# An antibody Fv against a bacterial glycogen-binding domain protein

The target is a bacterial protein containing an AMP-activated protein kinase glycogen-binding domain, and the binder is an antibody Fv.

Target sequence: MFQAQRFVLYRPDASLVEIAGSFSEWERIPLGRIGKSGYWEITLALPIGEHRFSYIIEGRERIPDPTVLLKEGDDFGGSNSVLRVEARI

Starting design: VH: QVQLVQSGSELKKPGASVKVSCKASGYSFFYVLDNWVRQAPGQGLEWMGWITVDKENPTYAQGFTGRFVFSLDTSVSTAYLQISSLKAEDTAVYYCARRELIINLNKGRLIFKPVWGQGTTVTVSS VL: DIQMTQSPSTLSASVGDRVTITCRASQSVDKSLAWYQQKPGKAPKLLIYKASKLQSGVPSRFSGSGSGTEFTLTISSLQPDDFATYYCQQRSDYPYTFGQGTKLEIK

Computed backbone of the complex, before any changes:
């Protein structure tokens, strides 16, 4: 089963924001700007279960999602967000 | 299976404008990323930029931030490249190249499916 | 911008030969590298993504390797359908630049 998940990041100064995670075998997926708000978004259909992901800013800066509490360290001194996708009632 | 069909060849004079269309057929209503690629006669491939379908946000490579405009009409599943103030050096084949994000049920994950249009030759001569 | 340099520019080979094409990046692109095949008058066709992953529908005689700044495309036993121009493209930092191409010709 797959559920829609919305990802949003505030980076008004960025010219490119991408997301990568276990759900895409870490292929980078560009986000879209929300007008001129400084926010970036994407909605992905993800399988139910646990996913790891990060944002990539300007092709080089990797950060976890600041709104996702659960994080997991990577082997390079950074961290990935851990997201659990659950079935909706 | 998605196909991208581009508009036909164009012969233009310097200073004119051209609008190349790239129409998707088949199943292409999920997330797509439409790239534009230029190939001048006898030359290699040059990435021009992209536009994301769900937000219609164009991103241009440095040499393409002026006279080149990417746009979309999602109601007819068509991407456009408009070039204004045409110059002789704009003579090239222009490709639309789509990366379509699809669900692979067998792998339980998302994968990109690449699709290329057949190319549109734009010739600019006086 | 990241420069992508291919070698050789032109390669002559016979059916059945093993051929290797190289691509060098001016800075690390990790594994974010793709290989394309283009025949005259046709659009490019993706062969390899993420340096070594074979695109669906591409014959297994094609393989890719490398990481960082040096990458290779190998065709283990050249077939008549393989005579074409080959391009690498980095997908690490925009602009996502292509190499200048390698033309593979019949000997």
């Amino acid at each position: 089963m797959f559920q829609a998940q919305r990802f949003v990041l505030y980076r008004p100064d960025a010219s490119l924001v991408e997301i990568a995670g276990s759900f895409s075998e870490w292929e980078r997926i560009p986000l879209g700007r929300i007008g001129k708000s400084g926010y970036w978004e994407i909605t992905l259909a993800l399988p139910i279960g646990e996913h790891r992901f990060s944002y990539i800013i300007e092709g080089r800066e990797r950060i976890p999602d600041p709104t996702v509490l659960l994080k997991e360290g990577d082997d390079f001194g950074g961290s990935n967000s851990v997201l659990r996708v659950e079935a909706r009632i | 299976q998605v196909q991208l069909v581009q508009s036909g060849s164009e012969l233009k004079k310097p200073g004119a404008s051209v609008k190349v269309s790239c129409k998707a057929s088949g199943y292409s209503f999920f997330y797509v990323l439409d790239n534009w690629v230029r190939q001048a006669p006898g030359q290699g491939l040059e990435w021009m930029g992209w536009i994301t379908v769900d937000k219609e946000n164009p991103t241009y490579a440095q040499g393409f931030t002026g006279r080149f405009v990417f746009s979309l009409d999602t109601s007819v599943s068509t991407a456009y490249l408009q070039i204004s103030s045409l110059k002789a050096e704009d003579t090239a084949v222009y490709y639309c190249a789509r990366r379509e994000l699809i669900i692979n049920l067998n792998k339980g994950r998302l994968i990109f499916k690449p699709v290329w249009g057949q190319g549109t030759t734009v010739t600019v001569s006086s | 911008d990241i420069q992508m340099t291919q070698s050789p520019s032109t390669l002559s080979a016979s059916v059945g030969d093993r051929v290797t094409i190289t691509c060098r990046a001016s800075q690390s692109v990790d594994k974010s590298l793709a290989w394309y095949q283009q025949k005259p008058g046709k659009a490019p066709k993706l062969l390899i993504y993420k340096a070594s992953k074979l695109q669906s529908g591409v014959p297994s005689r094609f393989s890719g390797s490398g990481s960082g700044t040096e990458f290779t495309l190998t065709i283990s036993s050249l077939q008549p359908d393989d005579f074409a121009t080959y391009y690498c493209q980095q997908r690490s930092d925009y602009p996502y630049t292509f190499g200048q191409g390698t033309k593979l010709e019949i000997k």

Every structure and outcome here comes from computation, not from measurement. Binder residues carry H: for the heavy chain or L: for the light chain, and target residues have no prefix. Numbering is sequential along each chain rather than by an antibody scheme.

In the starting model, CDR-H1 and CDR-H2 cover the target loop from I29 to R33. CDR-H3 reaches the hydrophobic F2 and L44 and sets arginines against E25 and E27. The light chain meets L16, E18 and the stretch from W26 to R28.

Each mutant is compared with its parent, the best design so far, and replaces it only by outperforming it.

## The heavy-chain loops

Q: How would binding shift if the binder took on H:K55R and H:R109F?

A: It would probably weaken sharply. In the parent, H:K55 lies against G32 and forms a salt bridge with E41, while H:R109 pairs with E25. The mutant has no reliable modelled placement. Arginine keeps the charge at H:55 and phenylalanine removes it at H:109, making the latter a plausible culprit, though neither is tested alone.

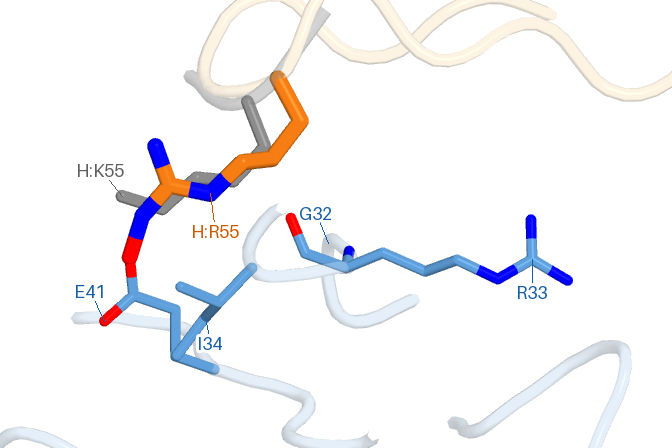
H:K55R is shown near G32, R33, I34 and E41, with the old side chain gray, the new one orange and target residues blue. Only one of the repeated predictions is pictured each time, with dashes for its possible hydrogen bonds; only those that persist from model to model count as bonds in the text.

Q: How do H:L33G and H:R109F alter the interaction?

A: It is predicted to be greatly diminished. H:L33 rests on the P30 ring, and glycine has no side chain to do so. Phenylalanine again cannot supply the salt bridge to E25. Either loss could explain why the complex no longer models convincingly.

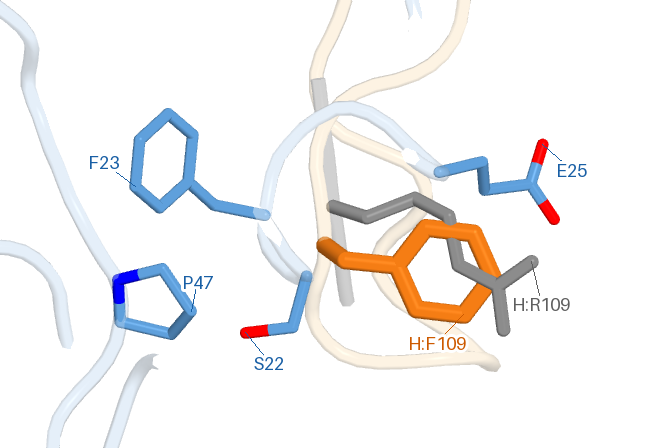
H:R109F is shown with target S22, F23, E25 and P47.

Q: Are H:R109Q and L:Y49Q together likely to harm binding?

A: Yes, they are likely very harmful. The framework residue L:Y49 only grazes E27, whereas H:R109 lies along E25 and pairs with its charge. Glutamine is polar but neutral, so polarity alone may not be enough at H:109. The mutant's position is too uncertain to reveal new contacts.

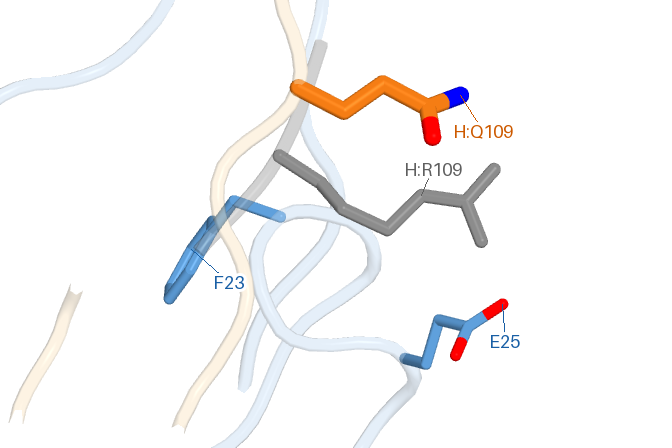
H:R109Q, laid onto the parent's pose, is shown with target F23 and E25.

Q: Does H:L110A improve binding, or is it a liability?

A: It is a major predicted liability, and no dependable binding mode emerges. H:L110 sets its side chain against L44 and makes a backbone-to-backbone hydrogen bond with F23. Alanine could still form that bond, so the leucine's hydrophobic bulk probably helps seat this part of CDR-H3.

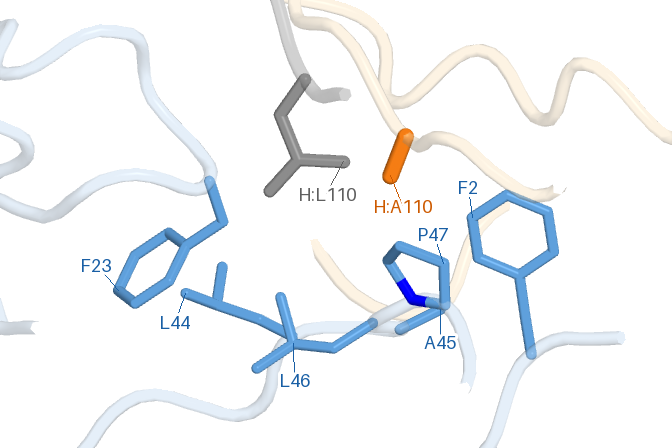
H:L110A is shown among target F2, F23, L44, A45, L46 and P47.

Q: True or false: a mutant with H:N57G and H:R109G would outperform the parent.

A: False, it is expected to underperform badly. H:N57 touches G32 and R33 and hydrogen-bonds to the R33 backbone. The glycines remove both that side chain and the partner for E25, and may loosen their loops as well. The model cannot settle on a placement.

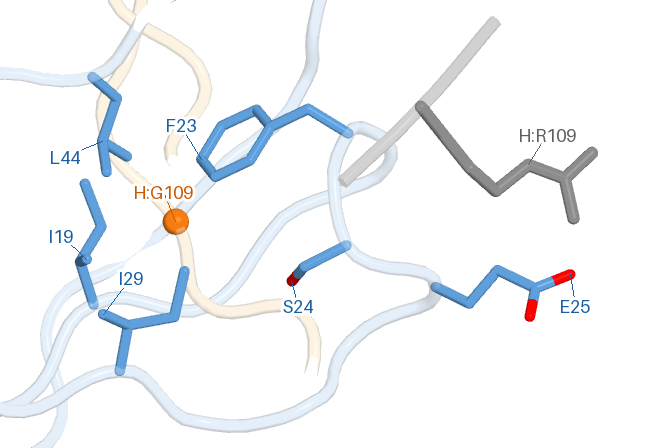
H:R109G, laid onto the parent's pose, is shown with target I19, F23, S24, E25, I29 and L44.

Q: What would happen to binding with H:L33R and H:R109Y?

A: It would likely weaken greatly, again with no trustworthy pose. A charged arginine seems a poor substitute for leucine against the nonpolar P30, and tyrosine cannot form a salt bridge with E25. Every mutant lacking H:R109 fares badly, which suggests that its charge matters, but each also carries a second substitution.

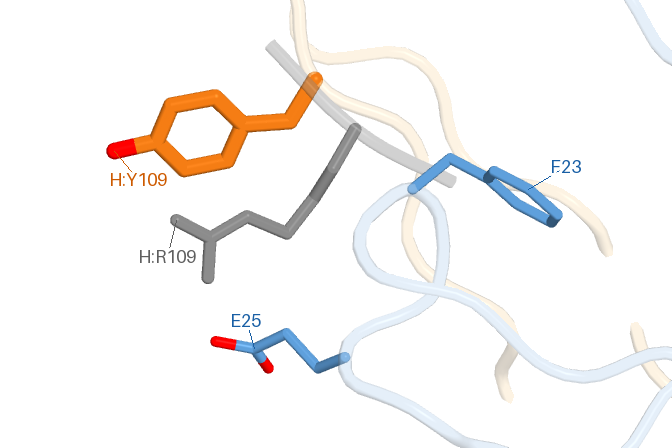
H:R109Y, laid onto the parent's pose, is shown with target F23 and E25.

## Around L16 and P30

Q: What does L:Y94L do to the interaction?

A: It is predicted to enhance it. Tyrosine and leucine at this CDR-L3 position both lean on L16, and elsewhere the backbone of L:S28 gains a hydrogen bond to R60. The smaller aliphatic side chain may fit L16 better and let the light chain settle closer. This mutant becomes the parent.

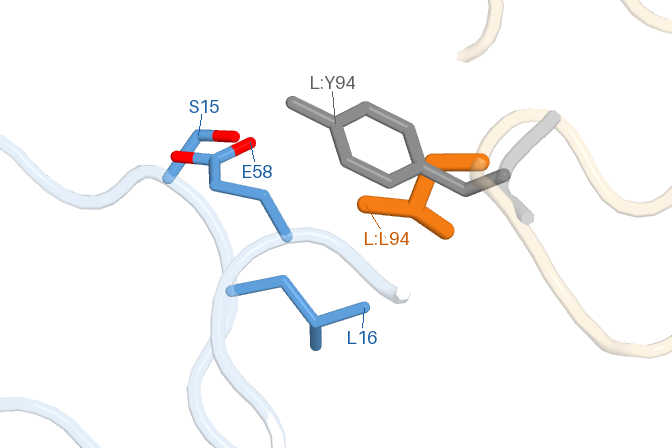
L:Y94L is shown with target S15, L16 and E58.

Q: Is combining H:P58W with L:Y96L likely to be harmful?

A: Yes, severe harm is predicted, and the mutant cannot be placed with confidence. L:Y96 hydrogen-bonds to E18, which leucine's side chain cannot do. H:P58 has no lasting target contact, but exchanging proline for bulky tryptophan could reshape CDR-H2. The two effects cannot be separated.

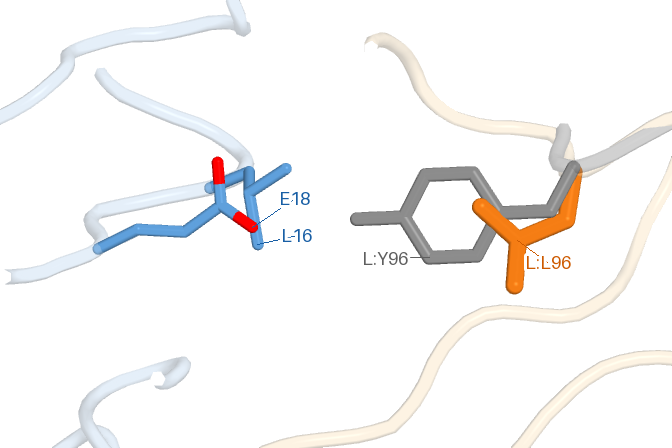
L:Y96L, laid onto the parent's pose, is shown with target L16 and E18.

Q: Do H:T52I and H:N57D help binding or hinder it?

A: They improve predicted binding. H:T52 makes no consistent contact, but isoleucine reaches P30, adding to the hydrophobic cover over that ring. Aspartate at H:57, close to asparagine in shape, keeps the hydrogen bond to the R33 backbone and adds a salt bridge to its side chain. Either or both may be responsible, and both pass into the new parent.

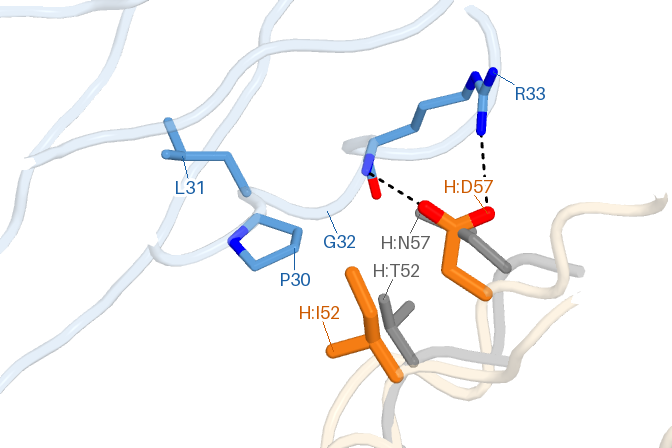
H:N57D and H:T52I are shown with target P30, L31, G32 and R33.

Q: True or false: the H:Y31M mutant would bind better than the parent.

A: False, the two are predicted to roughly tie. H:Y31 touches I29, P30 and I42 and hydrogen-bonds to the P30 backbone. Methionine keeps only the nonpolar contact with P30 and I42, and elsewhere the bond from L:Y96 to E18 disappears. Hydrophobic coverage appears to be enough at H:31. The parent keeps its tyrosine.

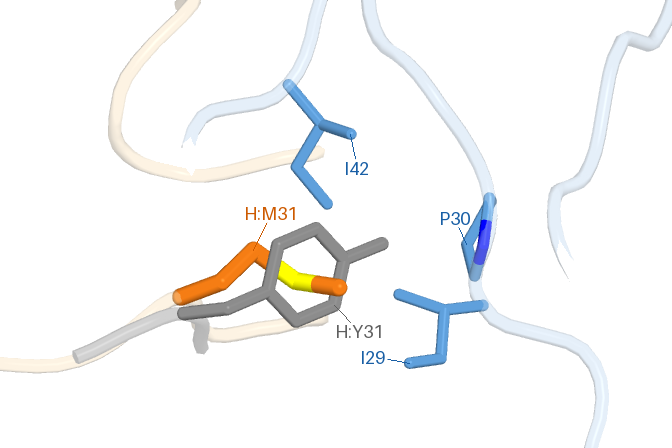
H:Y31M is shown with target I29, P30 and I42.

## Around R28 and R60

Q: How would binding respond to L:S32E and L:S92F?

A: It would probably strengthen. L:S32 only brushes R28, whereas glutamate lies along it and forms a salt bridge. Phenylalanine at L:92 trades a backbone hydrogen bond to R28 for broad contact with R28, G59 and R60. Nearby, L:D30 also pairs with R28, and L:D93 moves against E58.

In exchange, L:D93 loses its salt bridge to R60, and the hydrogen bonds from L:S28 to R60 and from L:K50 to the E25 backbone vanish. Enclosing R28 with acids and an aromatic ring seems to outweigh these losses. The pair is carried forward in the new parent.

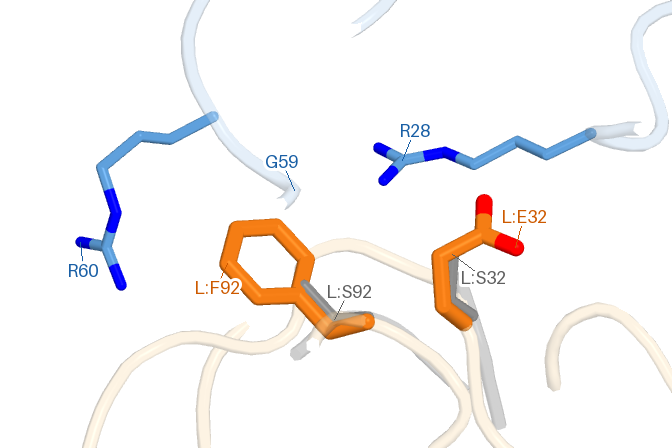
L:S92F and L:S32E are shown with target R28, G59 and R60.

Q: How is the interaction altered by H:I52E and L:F92W?

A: It is greatly diminished in the prediction. Glutamate at H:52 gives up the contact with P30, and H:D54 ends up near the like-charged E41, although H:K55 gains a hydrogen bond to the E41 backbone.

Tryptophan at L:92 touches G59 and bonds to R28 through its backbone, but no longer covers R28 or R60. L:D30 and L:E32 lose their salt bridges to R28, and L:D93 leaves E58. The larger ring may disturb this cluster, but with both sites changed, the blame cannot be assigned.

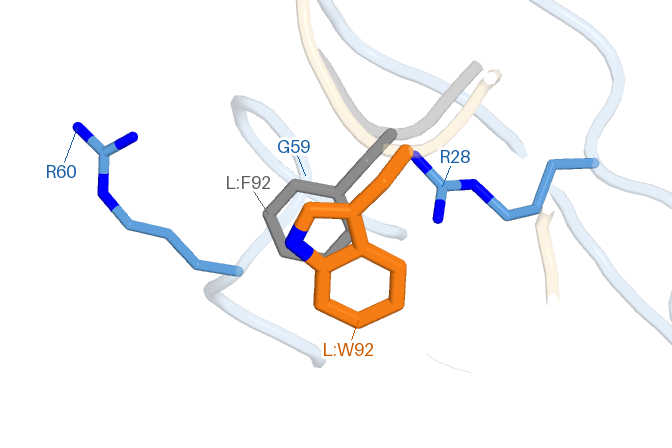
L:F92W is shown with target R28, G59 and R60.

Q: Are L:D93V and L:Y96R likely to damage binding?

A: No, together they are likely neutral. L:Y96 only skims L16 and E18 in this parent, while arginine forms a salt bridge with E18. Valine at L:93 touches R60 instead of E58, and L:Q27 gains a hydrogen bond to R60, but L:D30 parts from R28. Gains and losses may cancel, and the parent stays.

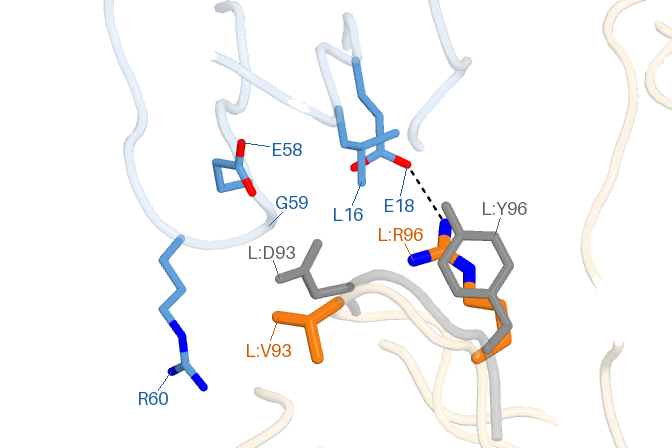
L:D93V and L:Y96R are shown with target L16, E18, E58, G59 and R60.

## Around E27, E58 and F2

Q: Is L:Y49H an improvement or a liability?

A: Neither, it is predicted to be neutral. Tyrosine now rests against E27, and the smaller histidine hardly reaches it. This framework contact seems to contribute little, and the substitution is not kept.

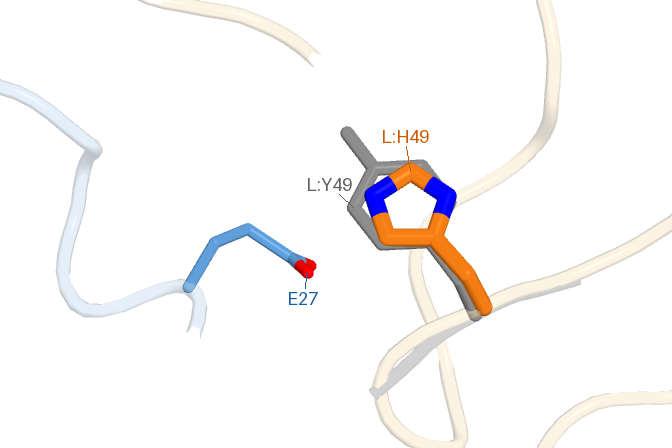
L:Y49H is shown with target E27.

Q: True or false: L:R91D would beat the parent.

A: False, it is expected to fall far behind, with no credible pose. L:R91 has no steady contact with the target, so direct contacts do not explain this. Reversing its charge might repel the acidic surface around E27 or unsettle the binder's own loops.

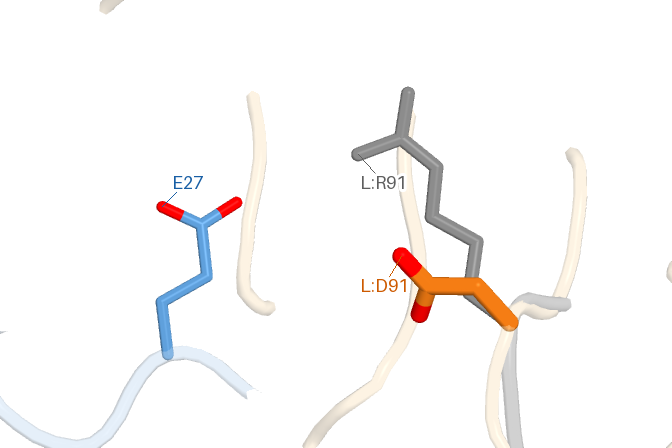
L:R91D, laid onto the parent's pose, is shown with target E27.

Q: How would binding change with H:L105G and L:D93Y?

A: It would likely weaken. Glycine loses the contact that H:L105 makes with F2. Tyrosine at L:93 keeps touching E58, hydrogen-bonds to it and reaches L16, while L:D30 loses its salt bridge to R28. That bridge is also absent from a neutral mutant, so the missing leucine is the more plausible cause, though it is not tested alone.

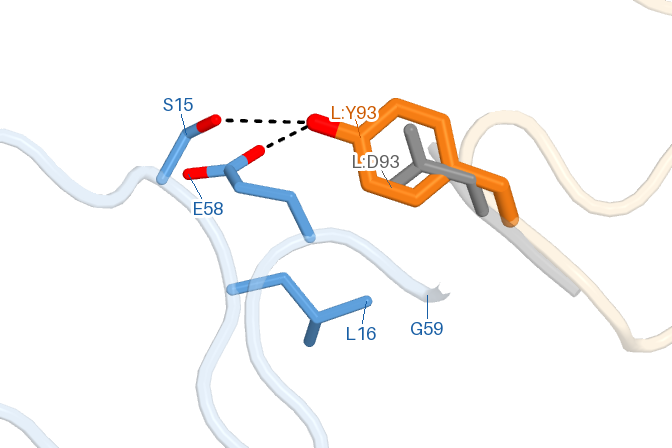
L:D93Y is shown with target S15, L16, E58 and G59.

Q: What effect do H:R99K and H:I103P have on the interaction?

A: They are predicted to leave it about the same. Lysine keeps the charge of H:R99 but not its salt bridge to E27, and proline takes over isoleucine's contact with F2. Elsewhere, H:L110 slips off L44 and L:D30 separates from R28. The contacts do not explain why these losses cost so little. The parent is retained.

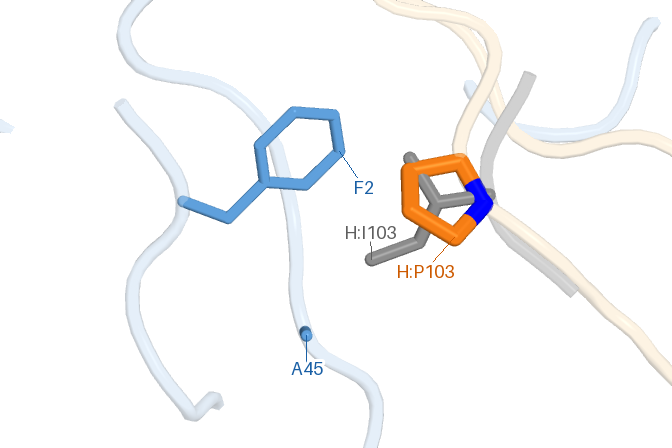
H:I103P is shown with target F2 and A45.

## The whole interface

The best design carries H:T52I, H:N57D, L:S32E, L:S92F and L:Y94L. It is predicted to bind far better than the starting design, with a confidently modelled interface.

Final design: VH: QVQLVQSGSELKKPGASVKVSCKASGYSFFYVLDNWVRQAPGQGLEWMGWIIVDKEDPTYAQGFTGRFVFSLDTSVSTAYLQISSLKAEDTAVYYCARRELIINLNKGRLIFKPVWGQGTTVTVSS VL: DIQMTQSPSTLSASVGDRVTITCRASQSVDKELAWYQQKPGKAPKLLIYKASKLQSGVPSRFSGSGSGTEFTLTISSLQPDDFATYYCQQRFDLPYTFGQGTKLEIK

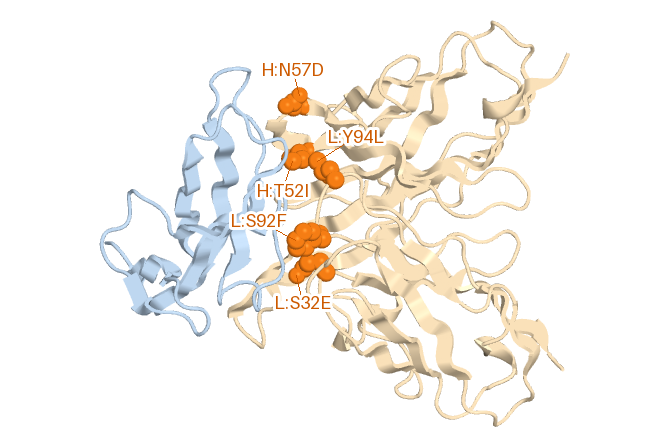
The final complex is shown with the target pale blue, the binder pale orange and side chains that differ from the start as orange spheres.

The predictions favor hydrophobic cover on the target's nonpolar patches: H:L33, H:W50 and H:I52 over P30, tyrosine or methionine at H:31, L:L94 on L16, H:L105 on F2, and H:L110 near L44. Around these patches they favor complementary charges, with H:D57 facing R33, L:E32 facing R28 beside the ring of L:F92, H:R109 facing E25 and H:K55 facing E41. Much of this evidence comes from paired substitutions, so individual contributions remain uncertain.

There appears to be some latitude at L:49 and, in the pairs tried, at L:93, L:96, H:99 and H:103. The clearest changes to avoid are shrinking H:L110 to alanine and making L:R91 acidic. Less directly, the predictions argue against removing the charge of H:R109, putting charged residues over P30, reducing contact side chains to glycine, or enlarging L:F92 to tryptophan.